Researcher: The target is a TfoX N-terminal domain-containing protein from Microbacteriaceae.

Target sequence: MAEGFNQAFADVAFALQSDPDDDVTLDGDRLLVKGRLFAYLDGSALVVDLPAPRSADLIERGVAQPATGSTAATGAWTAITAEDDWPELASEAHQFVGEPAVGRDS

Starting minibinder: SEAKVEELREKLEEIYRRFMAMSEEEQLRFGALVVNGEAGKLPEEHRELANLFETTTAELAAEKGKKAEKYLRVLGELYEMFAIFAAKAKARQ

Here is the predicted structure of the unmutated complex.
Amino acid sequence: MAEGFNQAFADVAFALQSDPDDDVTLDGDRLLVKGRLFAYLDGSALVVDLPAPRSADLIERGVAQPATGSTAATGAWTAITAEDDWPELASEAHQFVGEPAVGRDS
Amino acid sequence: SEAKVEELREKLEEIYRRFMAMSEEEQLRFGALVVNGEAGKLPEEHRELANLFETTTAELAAEKGKKAEKYLRVLGELYEMFAIFAAKAKARQ
Repeated sequence: MAEGFNQAFADVAFALQSDPDDDVTLDGDRLLVKGRLFAYLDGSALVVDLPAPRSADLIERGVAQPATGSTAATGAWTAITAEDDWPELASEAHQFVGEPAVGRDS
Repeated sequence: SEAKVEELREKLEEIYRRFMAMSEEEQLRFGALVVNGEAGKLPEEHRELANLFETTTAELAAEKGKKAEKYLRVLGELYEMFAIFAAKAKARQ
């Protein structure tokens, strides 16, 4: 319902889904690329699947926290509470999870 | 056609932006009236938006291809957003 709406998350989900070059779908508060979970809303935090070094850097800088998800992360589940950071980090997670066979070279 | 699908994607973005620019009270009324099949009761500007949503949906449904299917799904998710506001409006009665 009505009390579950988060505008910042809706904006991120819409932008990712409307991009003509991606295969993003939304399932409730979960964002998937080609059926693989890469981000989801958990209360007031966006939890994203980022490369482990990127996640560790964000956590060390104090802008993210470690998290867990319902599925195993490709890298590391990373919780972001600052809504201004959500568009960029969700896009990073989208690209990371969406390129599983090749993502190691980049 | 690919050009038509891109045109419809732009309309999808317009629908989203116009809905999100509404005040909360306007969103509540819009959601309630659209979801209940009463869009005719909306003020003219919002009635035009509801019509745009319906025609964009119909035109996307007539297109072929993965992008058209994706954008049609996104319009379905916009409708679910309208339903969230409709439920919120009902709870406030």

Modeller: Every structure and binding change here is a computed prediction, with no measurement to confirm it.

Researcher: The opening round is M to W at position 20, in binder helix 1, where methionine rests against the target's F5 and Q7. Gain, loss, or wash?

Modeller: A predicted loss, so the starting design remains the baseline. The variant cannot be placed reliably on the target. Tryptophan may be too bulky for a space that suits flexible methionine.

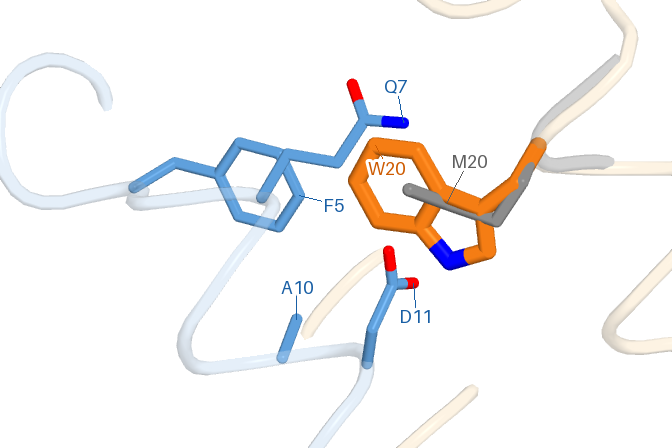
M to W at position 20, overlaid on the earlier pose near target F5, Q7 and D11, with the old side chain gray, the new one orange and target residues blue. These views use one predicted model apiece and draw its polar contacts as dashes; the text goes by what most predictions agree on, which may be fewer bonds.

Researcher: In helix 4, binder E77 hydrogen-bonds to target Q17 and touches L26. What is your verdict on E to D at position 77?

Modeller: Unfavourable; predicted binding goes down. No dependable pose emerges. Aspartate keeps the charge but is a carbon shorter, so it may struggle to reach Q17.

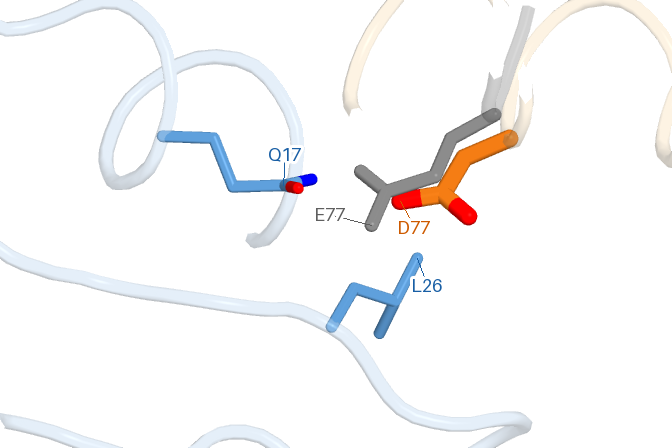
E to D at position 77, beside target Q17 and L26.

Researcher: Binder K70 hydrogen-bonds to the backbone of target loop residues D19 and D22. Is K to R at position 70 worse than the baseline?

Modeller: Yes, it is predicted to be worse, and its placement is uncertain. Arginine is also positive, but its broad tip may fit that loop less well than lysine's compact amine.

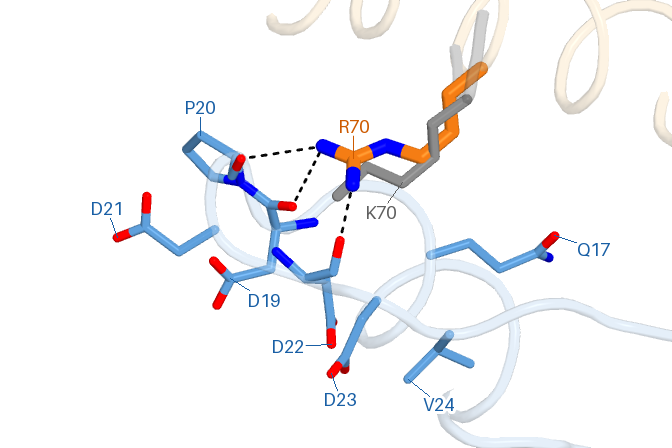
K to R at position 70, near target D19, P20 and D22.

Researcher: Binder K67 lies against P20 in the same target loop. Up, down, or flat for K to Y at position 67?

Modeller: Down, in the prediction, so lysine stays. Aromatic rings often stack well on proline, but without a trustworthy pose the cause of this loss is unclear.

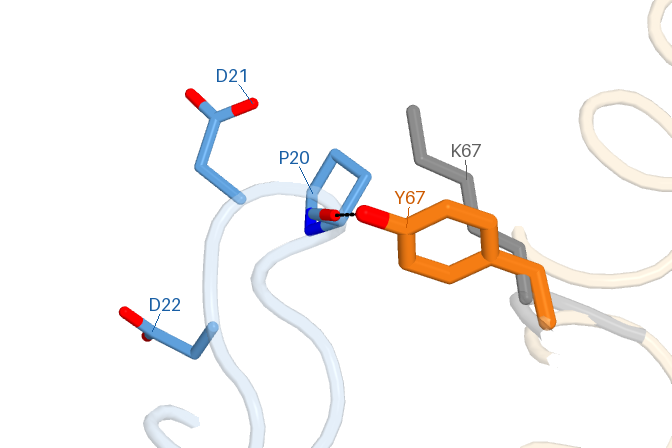
K to Y at position 67, near target P20, D21 and D22.

Researcher: Binder K88, late in helix 4, has no consistent target contact. What is expected from K to E at position 88?

Modeller: Improvement. This becomes the baseline. Binder E88 and F85 now touch target A2, and binder E24 hydrogen-bonds to the backbone of target M1. A negative charge may suit the target's amino terminus better than a positive one.

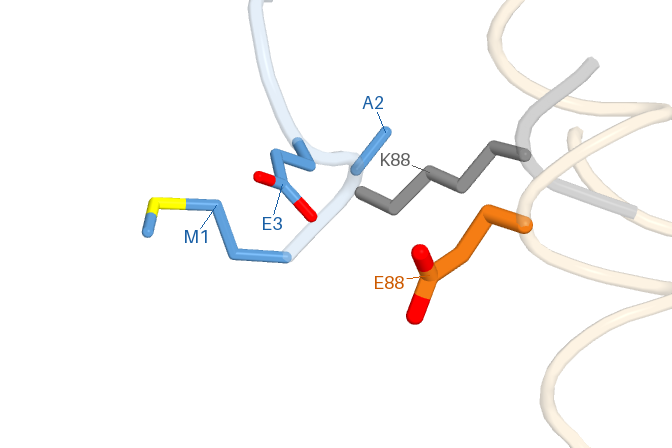
K to E at position 88, beside target M1, A2 and E3.

Researcher: Suppose we have M to Y at position 20, replacing the methionine against target F5 and Q7. Would the binder be poorer?

Modeller: Yes, a far poorer one by prediction, with no clear binding arrangement. As with tryptophan, a large rigid ring probably fits badly here.

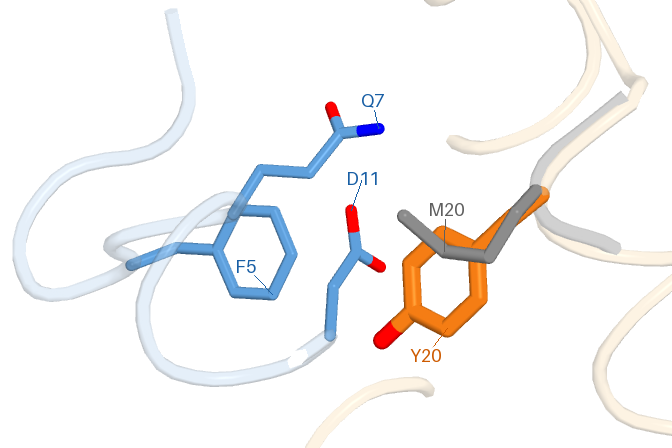
M to Y at position 20, overlaid on the earlier pose near target F5, Q7 and D11.

Researcher: This round pairs V to Q at position 74 with E to Q at position 88. The valine contacts target F14 and Q17, and the glutamate contacts A2. Gain, loss, or wash?

Modeller: A large predicted loss, and the pose is unresolved. A polar group beside F14 could be costly, as could removing the charge at 88, but the two effects cannot be separated.

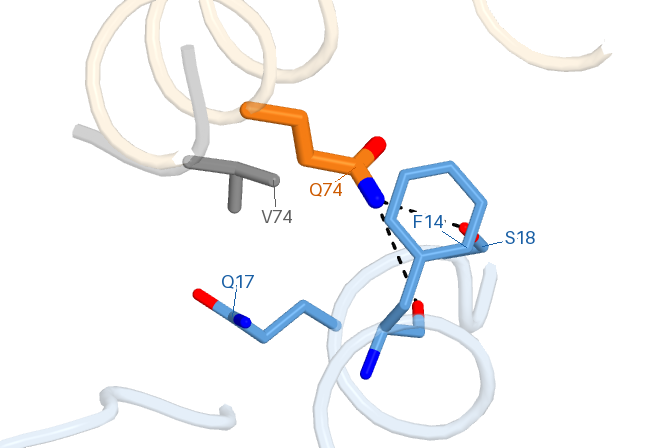
V to Q at position 74, beside target F14, Q17 and S18.

Researcher: Binder E24, in helix 2, touches target M1 and bonds to its backbone, while binder K70 bonds to the target loop at D19 and D22. Your verdict on E to R at position 24 with K to L at position 70?

Modeller: Strongly unfavourable; computed binding falls steeply. There is no reliable complex to inspect. Leucine cannot make lysine's side-chain hydrogen bonds, and arginine reverses a charge near the target's amino terminus, so either mutation could be responsible.

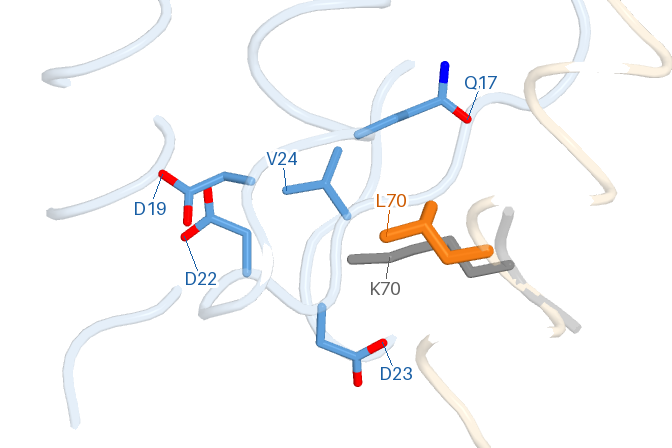
K to L at position 70, overlaid on the earlier pose near target Q17, D19 and D22.

Researcher: Binder L12, in helix 1, sits against F14 on a target helix. Is L to M at position 12 worse than the baseline?

Modeller: No, it is predicted to be better and is carried forward. Methionine keeps the F14 contact and reaches target S18, while binder Y71 loses its packing there. The longer, unbranched chain probably follows this surface more easily.

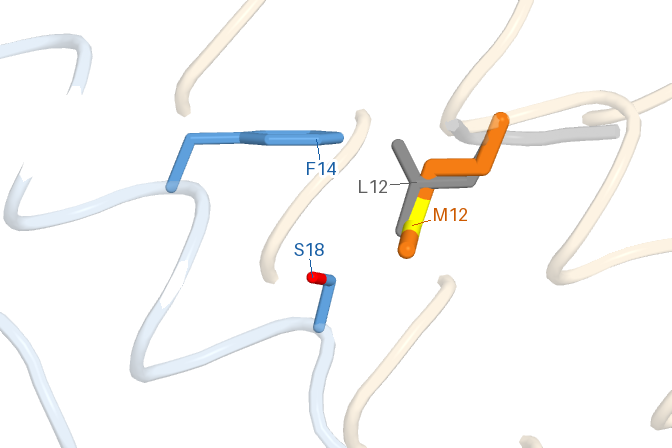
L to M at position 12, beside target F14 and S18.

Researcher: Take E to L at position 77, where glutamate bonds to target Q17 and touches L26. Up, down, or flat?

Modeller: Sharply down, as modelled. Leucine still touches L26, and binder K70 now leans on Q17, but the hydrogen bond from 77 is gone. Nonpolar contact apparently cannot replace it.

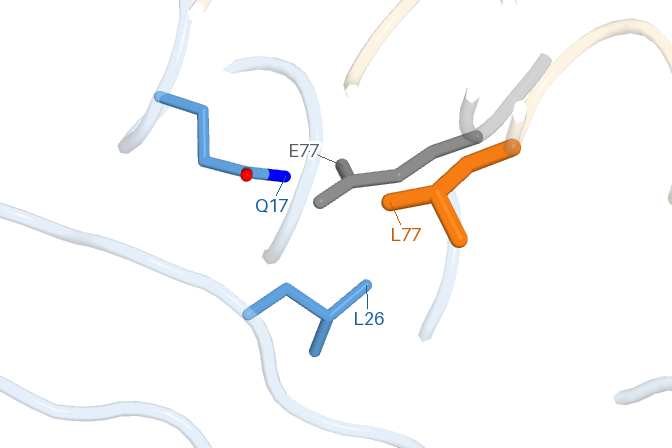
E to L at position 77, beside target Q17 and L26.

Researcher: E to D at position 77 comes up again on the current baseline, with glutamate still meeting target Q17 and L26. The consequence?

Modeller: Decline, and the predicted drop is large. Aspartate only grazes both residues and lacks the hydrogen bond, suggesting that charge is of little use without reach.

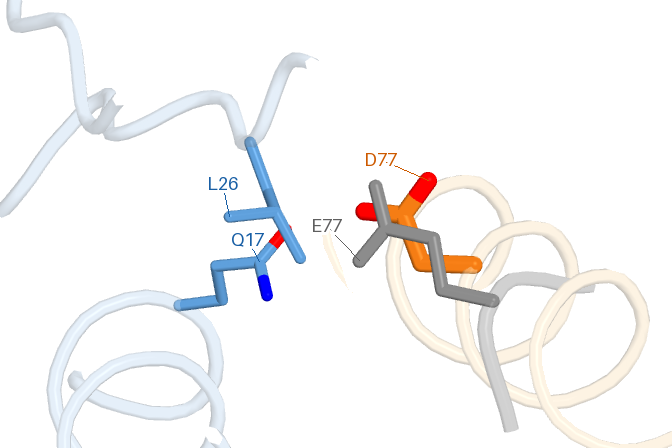
E to D at position 77, with target Q17 and L26.

Researcher: Binder E13 contacts target F14 and S18 and hydrogen-bonds to the serine. Would E to I at position 13 make a poorer binder?

Modeller: No, a better one by prediction, and it becomes the baseline. Isoleucine lies against F14 and gives up the hydrogen bond, while binder R9 gains one to the S18 backbone. A hydrophobic neighbour probably suits the phenyl ring better than a carboxylate does.

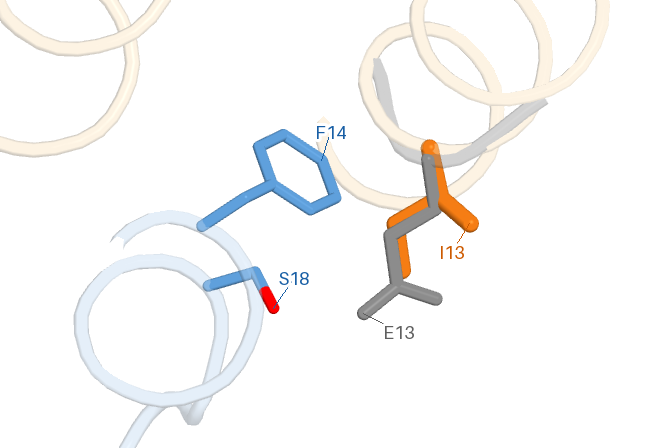
E to I at position 13, beside target F14 and S18.

Researcher: Next are L to V at position 78 and M to I at position 81, both in helix 4. The leucine has no lasting target contact, and the methionine touches target F5. Gain, loss, or wash?

Modeller: A predicted gain, and both mutations are kept. Binder V78 meets target F14, I81 retains F5, and binder Y16 adds packing against target D11. The compact branched side chains may let the helices sit more snugly, though neither can take the credit alone.

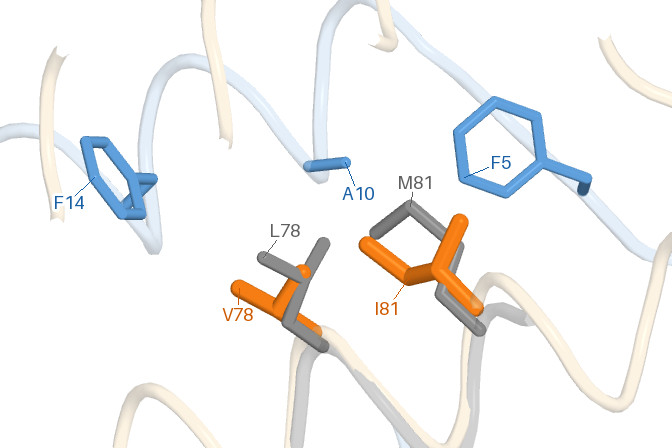
L to V at position 78 and M to I at position 81, near target F5, A10 and F14.

Researcher: Binder E88 touches target A2 and lies near the similarly charged E3. What verdict for E to D at position 88?

Modeller: Neutral; predicted binding is flat, so E88 stays. Aspartate has the same contact and the same acidic neighbour. Length seems to matter less here than at 77.

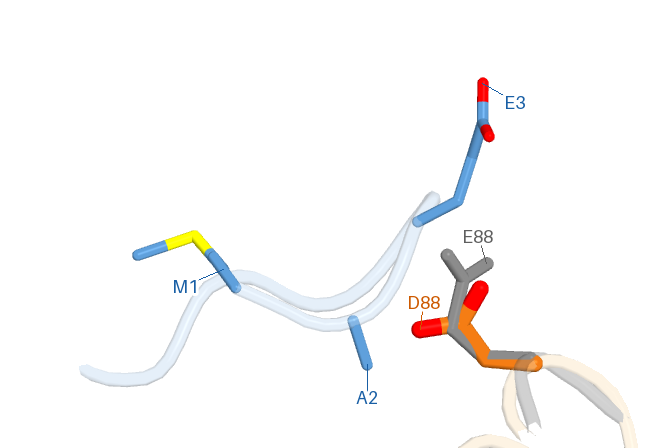
E to D at position 88, beside target M1, A2 and E3.

Researcher: Consider L to H at position 72 with V to I at position 74. The leucine makes no regular contact, while the valine meets target F14 and Q17. Is the pair worse than the baseline?

Modeller: No, it is computed to be about equivalent, and neither is adopted. H72 does not engage the target either, and I74 keeps both partners. Binder K70 gains a hydrogen bond to the Q17 backbone while binder V78 loses F14, changes that may offset each other.

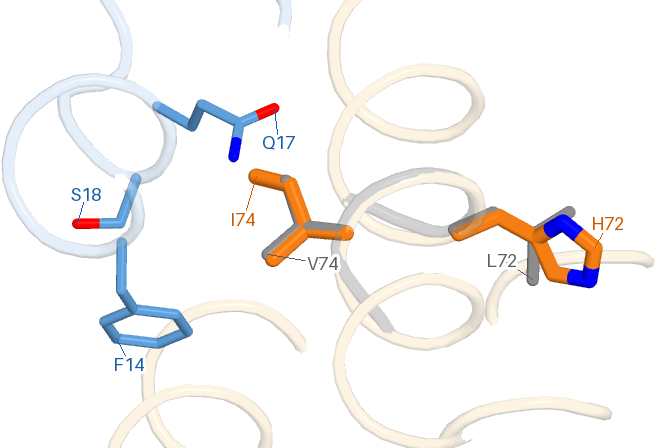
V to I at position 74 and L to H at position 72, with target F14, Q17 and S18.

Researcher: Binder Y71 only brushes target Q17, S18 and P20, while E77 holds target Q17 and L26. Up, down, or flat for Y to G at position 71 with E to A at position 77?

Modeller: Far down, by prediction. Glycine makes no stable contact, alanine loses the Q17 bond and hardly reaches L26, and binder M12 loses target F14 and S18. The missing bond fits the earlier results at 77, but glycine may also loosen the helix.

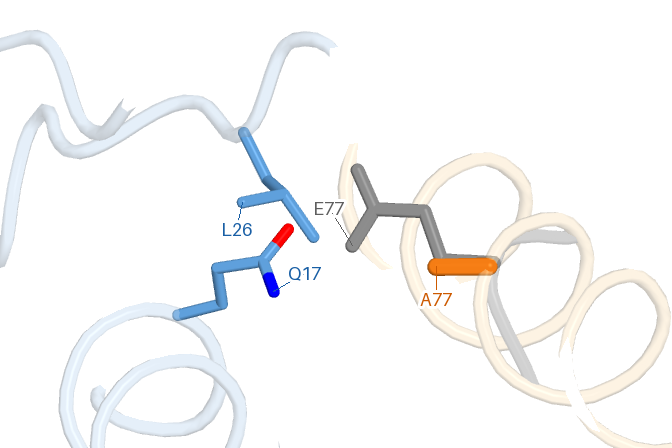
E to A at position 77, beside target Q17 and L26.

Researcher: And E to Q at position 77, again replacing the partner of target Q17 and L26? A verdict on the expected effect.

Modeller: None. The two rank about level, so the baseline stands. Glutamine preserves the Q17 hydrogen bond and the L26 contact, which suggests that length and hydrogen bonding matter more than charge.

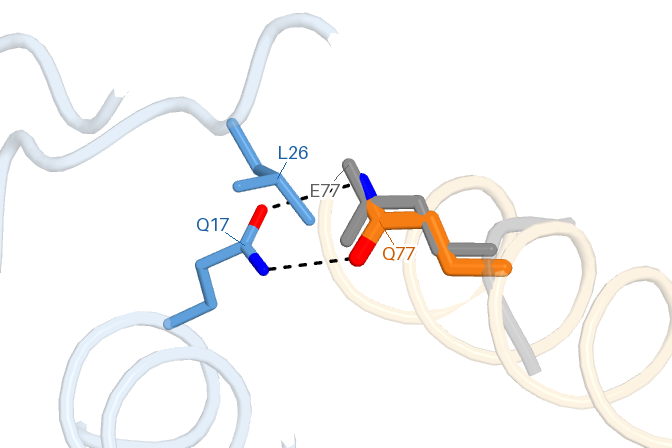
E to Q at position 77, beside target Q17 and L26.

Researcher: Suppose I to L at position 13 comes with V to H at position 74. In the baseline, the isoleucine touches target F14 and S18, and the valine F14 and Q17. A poorer binder?

Modeller: Yes, predicted to be much poorer, with no settled pose. Histidine may be too large or polar beside F14, which would agree with the variant carrying glutamine at 74. Both came with a second mutation, however, so the blame is uncertain.

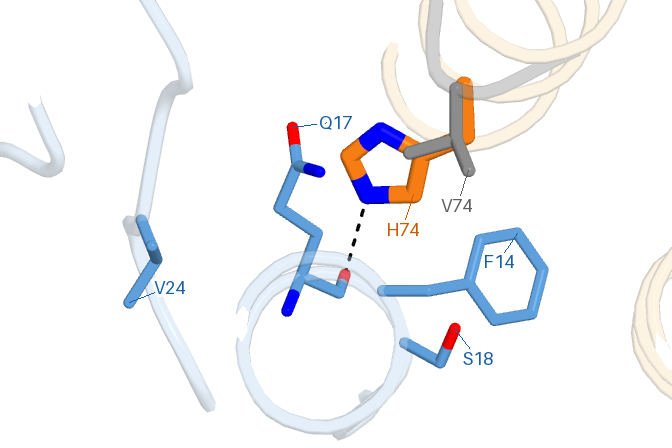
V to H at position 74, near target F14, Q17, S18 and V24.

Researcher: Binder I84 rests on target F5. Gain, loss, or wash for I to L at position 84?

Modeller: A predicted wash, so isoleucine stays. Leucine keeps the F5 contact, although binder E24 loses a hydrogen bond to the backbone of target A2. Either hydrophobic shape seems acceptable.

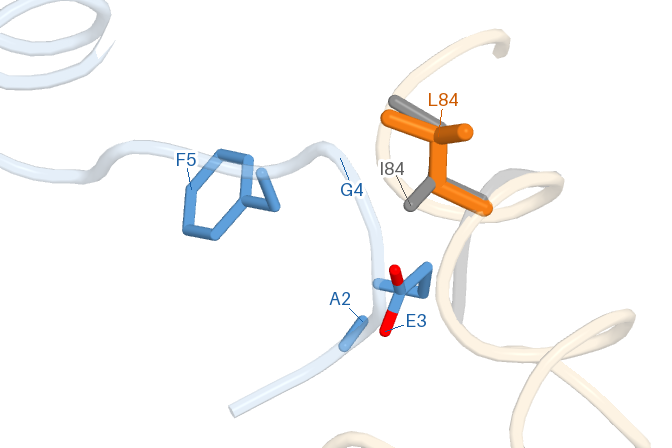
I to L at position 84, near target A2 and F5.

Researcher: Which design ranks highest overall?

Modeller: The one combining L to M at position 12, E to I at 13, L to V at 78, M to I at 81 and K to E at 88. It is predicted to bind far better than the start, and its interface is modelled with confidence.

Its sequence: SEAKVEELREKMIEIYRRFMAMSEEEQLRFGALVVNGEAGKLPEEHRELANLFETTTAELAAEKGKKAEKYLRVLGEVYEIFAIFAAEAKARQ

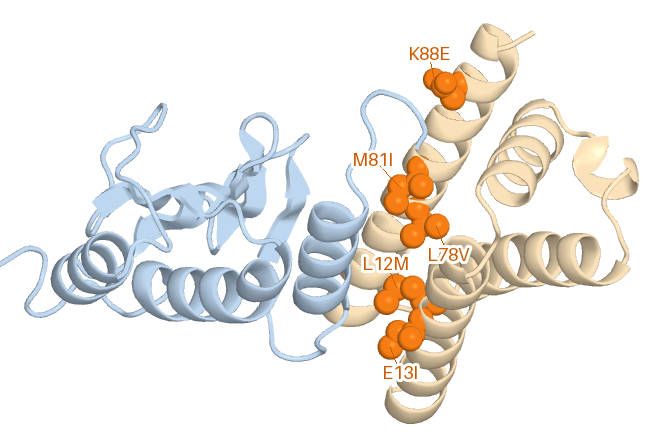
The whole final complex, with the target pale blue, the binder pale orange and side chains that differ from the start as orange spheres.

Researcher: What does this target want from a binder?

Modeller: The predictions favor hydrophobic cover for two target phenylalanines. F14 is surrounded by binder M12, I13, Y16, V74 and V78, and F5 by binder M20, I81, I84 and F85. Moderately sized aliphatic side chains supply most of that cover, with some tolerance for isoleucine at 74 and leucine at 84.

Around these patches, they favor well-placed polar groups. Binder position 77 needs the reach and hydrogen bonding of glutamate or glutamine for target Q17, and lysine at 70 suits the target backbone at D19 and D22. Binder Y16 bonds to target D11, and binder R9 to the S18 backbone. Near the target's amino terminus, the best design has glutamate at 24, and either acid serves at 88.

They argue against large aromatics at 20, tyrosine at 67, arginine at 70, and short or nonpolar side chains at 77. Polar residues at 74 also look risky, though that evidence comes only from paired mutations.